The target is a bacterial plasmid stabilization protein.

Target sequence: MTIFYEERFEFDISEVVEYISEDSRAKGKKFAREIRQAILKIPAFPYKHRQSIYFKDDTIRDLIYKGYVIAYMIDEESESITILGMIKYKEKW

Starting minibinder sequence: MSEEEKREKIKAYIAMQYFLKAKKKYKGNKEALEKLFKEMVKELKSYGFSEEEAKSIAEEVIKKLKQ

Predicted structure:
Amino acid sequence: MTIFYEERFEFDISEVVEYISEDSRAKGKKFAREIRQAILKIPAFPYKHRQSIYFKDDTIRDLIYKGYVIAYMIDEESESITILGMIKYKEKW
Amino acid sequence: MSEEEKREKIKAYIAMQYFLKAKKKYKGNKEALEKLFKEMVKELKSYGFSEEEAKSIAEEVIKKLKQ
Repeated sequence: MTIFYEERFEFDISEVVEYISEDSRAKGKKFAREIRQAILKIPAFPYKHRQSIYFKDDTIRDLIYKGYVIAYMIDEESESITILGMIKYKEKW
Repeated sequence: MSEEEKREKIKAYIAMQYFLKAKKKYKGNKEALEKLFKEMVKELKSYGFSEEEAKSIAEEVIKKLKQ
């Protein structure tokens, strides 16, 4: 499966990394690396992570990391995973 | 899935993100809310939606906030 990253996700992770980096650049880099490493594991088990808590759509899944929700969309027909964005876990829809 | 189906799911996701931000800022910060909705319209247009479509979804988000 091919992974696509939406611009929304790149913006979201950049904002969080920038915030963490104000405290420690090393912590910001580690955060980004760990999230991207977790994303790279999705294609092996695309449905391993729970269904979205925001959508009634089985193809949208939530990867949870350190209080953040990374939403991704599975398209089996095109054999692709699209990383939609990242939000803080406590927010309610 | 079709490209249209993908765009509709992305549109729904973007609307959800802006709704959550708007709820957080809703209390007494009308200027921030207006700026936030202008950003939503701009972002939706970057995905190929017309300004008219983007404003329509922004209106739906506003309606949902009042529930």

All structures and binding changes here are predictions from a computational model, not measurements.

The first mutant changes the binder at Y13->L, K23->L and Y47->E, and is predicted to destabilize the complex strongly. In the starting sequence, Y13 on helix 1 rests against target F55, A71, L84 and G85, K23 grazes target K92, and Y47 on helix 2 hydrogen bonds to target E6. The mutant cannot be placed reliably on the target. Leucine may underfill the space of the Y13 ring, and glutamate may repel target E6.

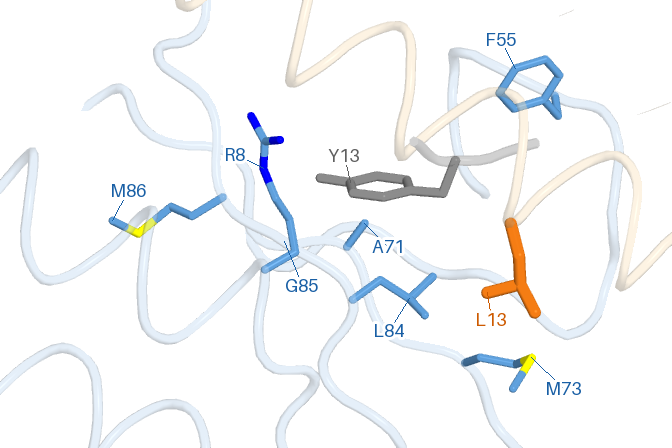
Binder Y13->L beside target F55, A71 and L84, with the old side chain gray, the new one orange and target residues blue. Each close-up shows one of several predicted models, with close polar atoms joined by dashes; some don't hold up in repeat predictions, and the text doesn't count them.

Combining M1->L, Y18->H and E43->F also gives a large predicted destabilization. In the parent sequence, the best binder so far, M1 lies against target M73 and D75, while Y18 hydrogen bonds to target R8 and E43 forms a salt bridge with it. No dependable binding mode emerges for the mutant. Phenylalanine cannot pair with the arginine's charge, and histidine may not reach as far as tyrosine.

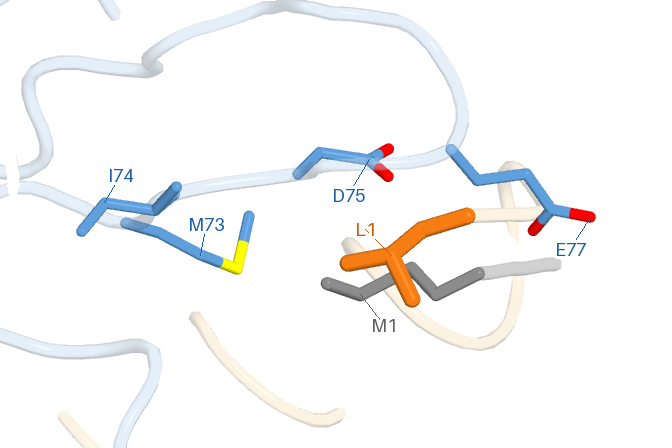
Binder M1->L near target M73, D75 and E77.

F19->L, K21->A and E43->D together are predicted to destabilize the complex severely. Binder F19 originally touches target W93, and binder K21 sits near the like charge of target R8. Removing that repulsion might help, but aspartate also shortens R8's salt bridge partner, and leucine offers W93 less surface. These remain guesses, since the mutant's placement is uncertain.

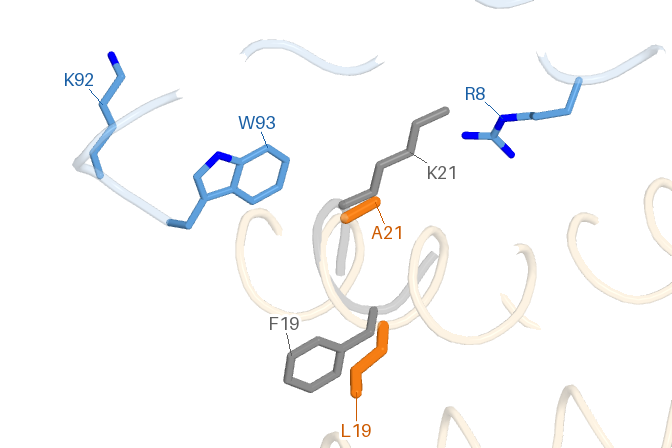
Binder F19->L and K21->A with target R8, K92 and W93.

With M1->R, E43->A and S46->N, the predicted complex is again far less stable, and its geometry is unresolved. Binder S46 has no lasting target contact to lose. The likelier costs are a new charge beside hydrophobic target M73 and the loss of the carboxylate that pairs with target R8.

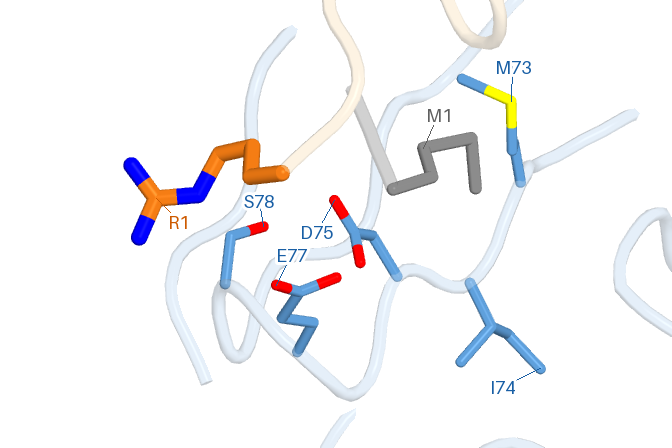
Binder M1->R, overlaid on the parent's pose, near target M73, D75 and E77.

The mutant carrying I10->T, K23->E and E43->Y is predicted to destabilize the complex greatly. Binder I10 only brushes target E6 and L84, and binder K23 is similarly peripheral. There is no trustworthy structure to inspect, but every mutant replacing binder E43 has fared badly. This suggests that its salt bridge matters, although other changes always accompany its loss.

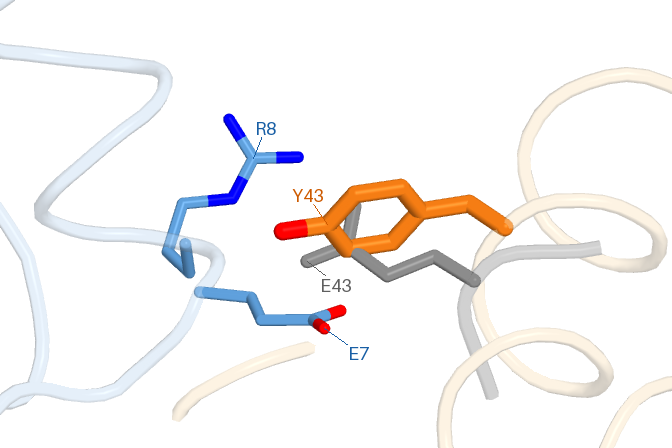
Binder E43->Y, overlaid on the parent's pose, beside target E7 and R8.

K6->R, K23->F and Y47->K are predicted to stabilize the complex, and all three enter the parent sequence. Binder K47 turns a hydrogen bond with target E6 into a salt bridge, a natural fit for an acidic neighbor. On helix 1, R6 stays against target M73 but trades the salt bridge with target D75 for packing and a hydrogen bond at target T82. Binder F23 finds no steady partner, and binder M16, F19 and K64 lose contact with target W93. The new polar contacts plausibly outweigh these losses, though no single change can be credited.

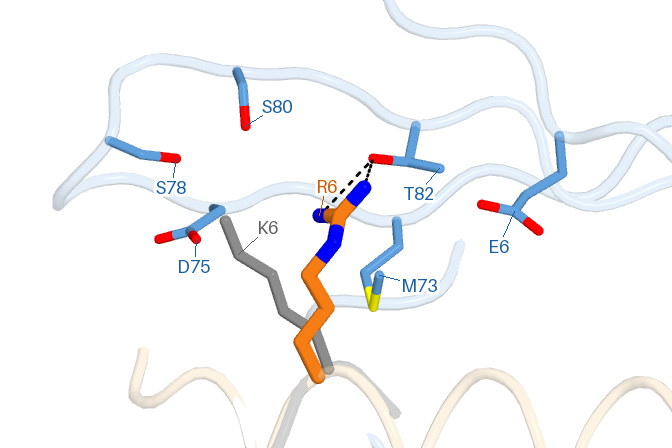
Binder K6->R among target M73, D75 and T82.

A large predicted destabilization follows from R6->K, A12->N and L20->W, all on helix 1. Binder K6 leaves target T82, regains the salt bridge with D75 and hydrogen bonds to target S78. Binder N12, like the alanine, only grazes target F55, while binder W20 keeps target Y54 and adds W93. These contacts look reasonable and do not explain the size of the loss.

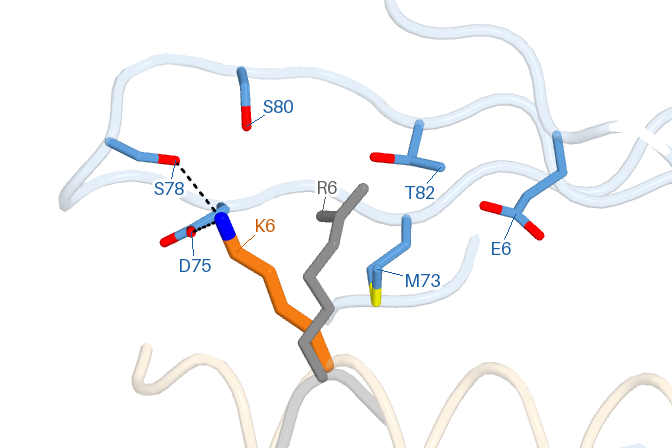
Binder R6->K among target D75, S78 and T82.

Y13->F, K21->H and K24->P are predicted to destabilize the complex sharply, leaving no credible bound arrangement. Phenylalanine preserves the ring that lies against target F55 and L84 but drops its hydroxyl, and histidine reduces the positive charge near target R8. Binder K24 has no regular target contact, yet it belongs to helix 1. Proline lacks the backbone hydrogen bond donor that a helix needs, so it may distort the main binding element.

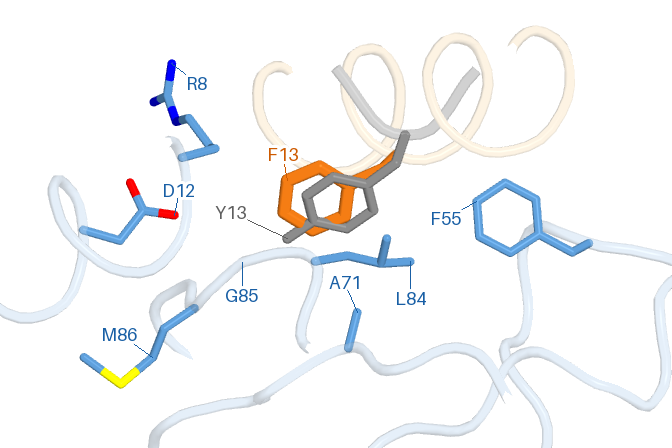
Binder Y13->F with target R8, F55, A71 and L84.

The single change M40->L makes the predicted complex much less stable. Binder M40, on helix 2, does not consistently touch the target, yet the mutant cannot be positioned with confidence. Perhaps branched leucine fits between the binder's helices less well than flexible methionine.

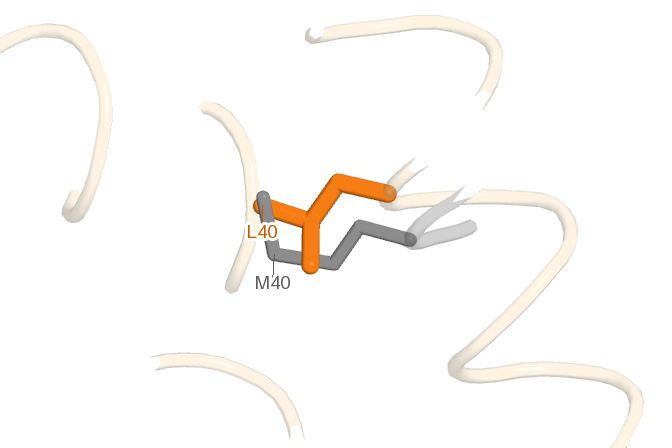
Binder M40->L, overlaid on the parent's pose, with no target residue close enough to draw.

F37->Y, also on helix 2, is predicted to destabilize the complex strongly. Neither ring engages the target, so interface contacts offer no explanation. If the side chain is buried within the binder, an added hydroxyl without a hydrogen bond partner could be costly.

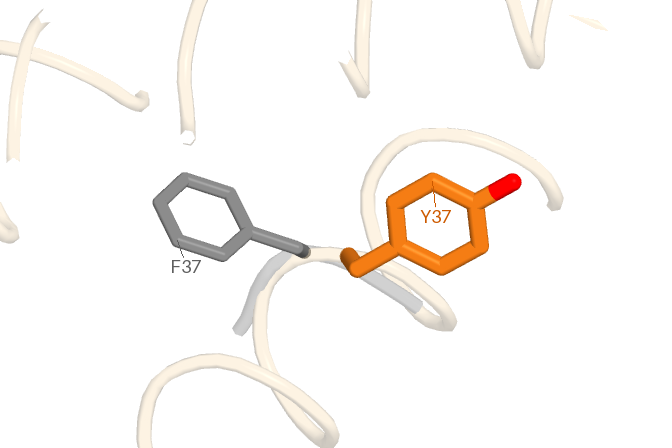
Binder F37->Y, with no target residue in drawing range.

For M1->F, K9->R and Q17->I, the prediction is a much less stable complex. Binder F1 retains the backbone hydrogen bonds to target D75 and E77 and spreads onto target T59 and I74. Binder R9 keeps the salt bridge to target D57 and the packing on M73. The visible loss is at binder position 17, where glutamine hydrogen bonds to target R8 and D12 and touches I87, whereas isoleucine merely leans on R8. A nonpolar group beside those charges is a plausible culprit, though it is not tested alone.

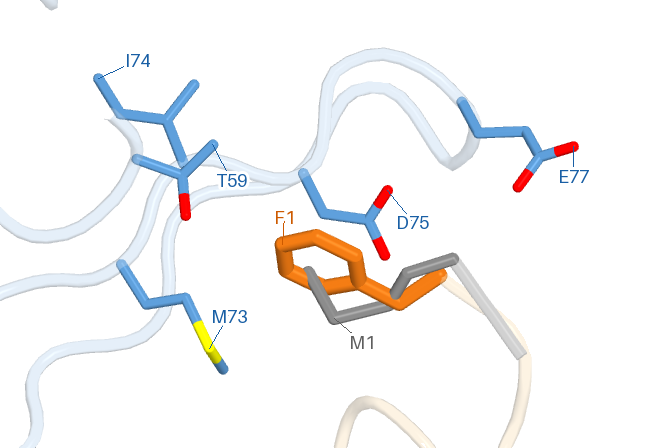
Binder M1->F against target T59, M73, I74 and D75.

Q17->H, K24->A and I62->V leave predicted stability about the same, so the parent sequence stays. Binder H17 still packs against target R8 and hydrogen bonds to it, but lets go of target D12 and I87. Binder positions 24 and 62, the latter on helix 3, make no persistent target contact before or after. Histidine seems to preserve enough of glutamine's polar role.

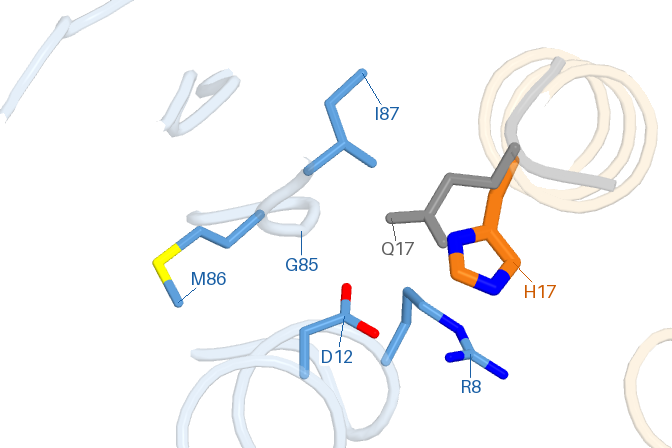
Binder Q17->H beside target R8, D12 and I87.

Y26->G on its own is predicted to stabilize the complex and is carried forward. This position lies in the loop after binder helix 1, and neither residue holds a target contact that would account for the gain. Glycine permits backbone angles that other residues disfavor, so it may ease the turn between the helices.

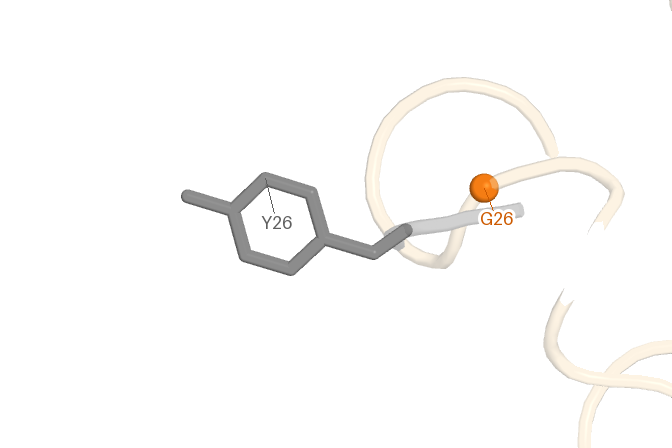
Binder Y26->G, with no target residue near enough to show.

Tested alone on the new parent sequence, Q17->H has essentially no predicted effect on stability and is not kept. Histidine again holds target R8 while giving up D12 and I87. Binder K21 also no longer sits near the like charge of target R8, which may offset those losses.

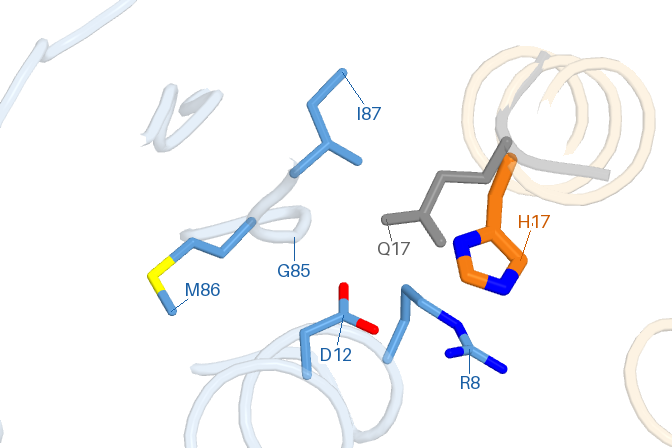
Binder Q17->H with target R8, D12 and I87 around it.

When Q17->H comes with K24->A and the loop change N29->S, the complex is predicted to be about as stable as before, and the parent sequence stands. Here binder H17 packs against target R8 and D12 and directs its hydrogen bond to D12. Binder A24 settles against target E91, which the lysine only skimmed, while S29 stays clear of the interface. Binder L20 and K21 both gain contact with target I87, and K21 leaves target R8. Extra contacts evidently need not add predicted stability.

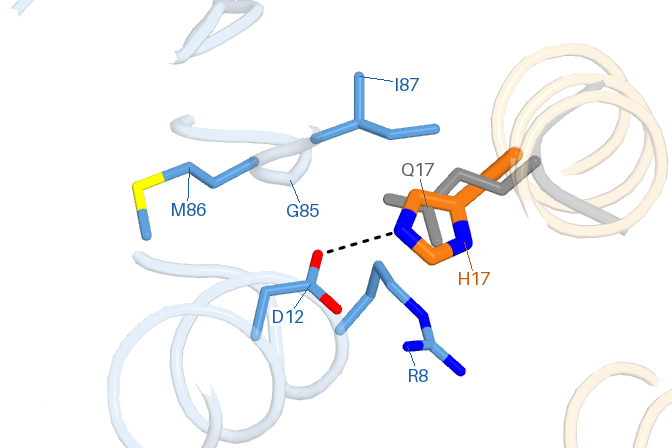
Binder Q17->H near target R8, D12, M86 and I87.

K42->E is predicted neither to stabilize nor to destabilize the complex appreciably, and is not adopted. Neither side chain at this helix 2 position has a steady target partner, which probably explains why charge reversal is tolerated. Elsewhere, binder K24 approaches the like charge of target K90 without evident cost.

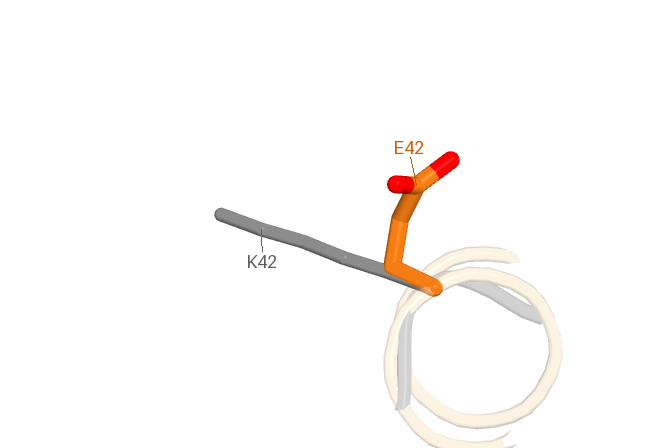
Binder K42->E, with no target residue close enough to appear.

Q17->D, Y18->F and E43->D are predicted to destabilize the complex heavily. All three original binder residues make polar contacts with target R8, and the mutant has no well-defined docking position. Phenylalanine lacks the hydrogen bonding hydroxyl, D43 has less reach than glutamate, and D17 would put a negative charge near target D12. Together they probably dismantle the network around the arginine.

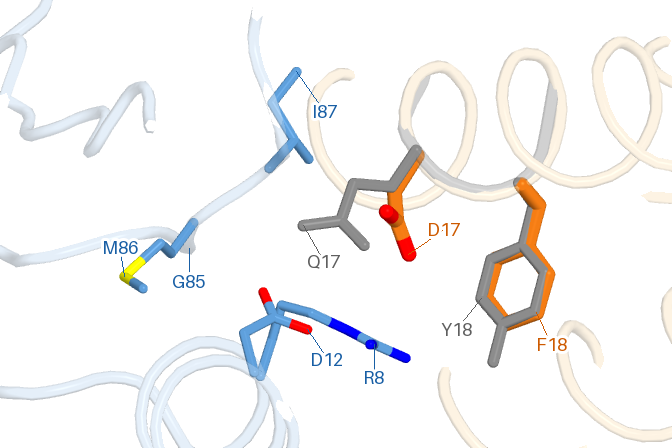
Binder Q17->D and Y18->F, overlaid on the parent's pose, near target R8, D12 and I87.

The combination of K11->A, Q17->H and G28->L is predicted to stabilize the complex and becomes the parent sequence. Binder H17 lies against target R8, D12 and I87, keeping glutamine's hydrogen bond to D12 but not the one to R8. Binder K21 moves from target R8 onto I87, binder K24 reaches target W93, and binder K47 adds a salt bridge to target E7. Binder positions 11, on helix 1, and 28, in the loop, remain off the interface. Because Q17->H alone is neutral, the gain probably needs at least one of those two changes, perhaps through alanine's preference for helices or a shift in the loop.

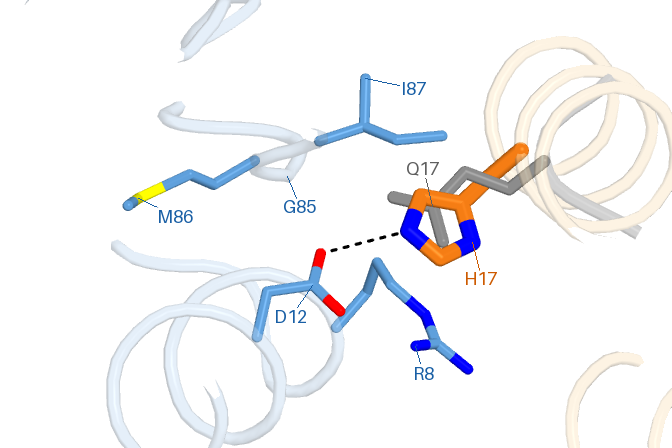
Binder Q17->H among target R8, D12, G85 and I87.

K9->F is predicted to destabilize the complex markedly, by a wide margin, and is dropped. Binder K9 pairs its charged tip with target D57 and also packs against target M73. The mutant yields no reliable bound structure. Phenylalanine could supply hydrophobic contact but cannot form the salt bridge, and its rigid ring may fit poorly.

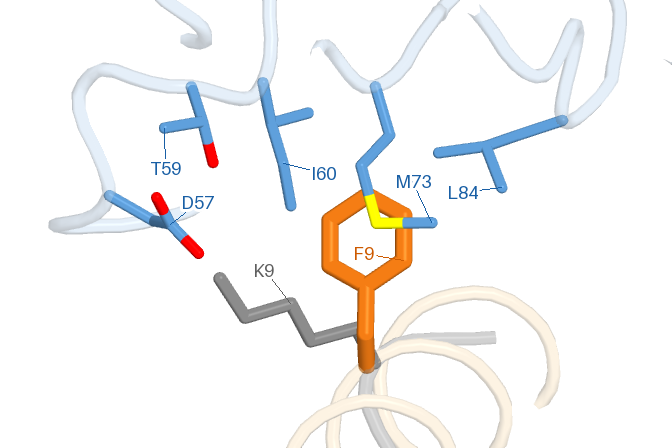
Binder K9->F, overlaid on the parent's pose, near target D57, T59 and M73.

The best design carries K6->R, K11->A, Q17->H, K23->F, Y26->G, G28->L and Y47->K. It is predicted to form a far more stable complex than the starting binder, with a confidently modelled interface.

Final sequence: MSEEERREKIAAYIAMHYFLKAFKKGKLNKEALEKLFKEMVKELKSKGFSEEEAKSIAEEVIKKLKQ

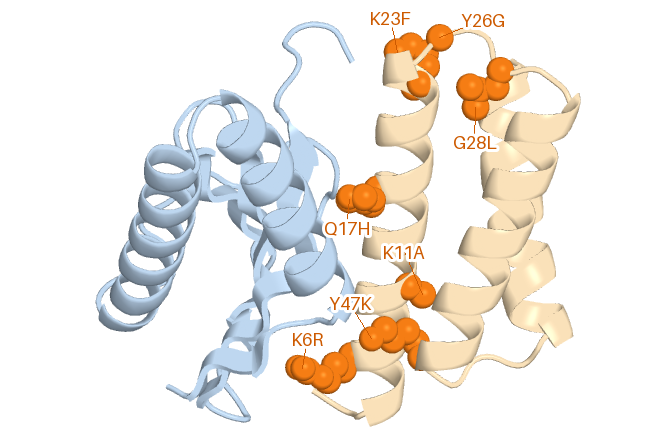
The whole final complex, with the target pale blue, the binder pale orange and side chains that differ from the start as orange spheres.

Against this target, the predictions favor a binder whose first helix presents a hydrophobic face. Binder Y13 sits against target F55, A71, L84 and G85, and binder M16, L20 and F23 cover the target's aromatic Y54, F55 and W93. At the binder's N terminus, M1 packs on target M73 and makes backbone hydrogen bonds to D75 and E77.

Around that face, they favor complementary polar groups: binder K9 for target D57, binder K47 for target E6 and E7, and binder R6 for target T82. Target R8 appears best served by glutamate at binder position 43 and tyrosine at 18, with a neutral hydrogen bonding residue, glutamine or histidine, at 17. Most of these preferences are inferred from combined changes.

The predictions argue against phenylalanine at binder position 9 and, less directly, against replacing Y13 or E43, placing acids beside target E6 or D12, or putting proline in helix 1. Away from the interface, they favor glycine at binder position 26 and keeping F37 and M40, where even conservative changes carry a large predicted cost.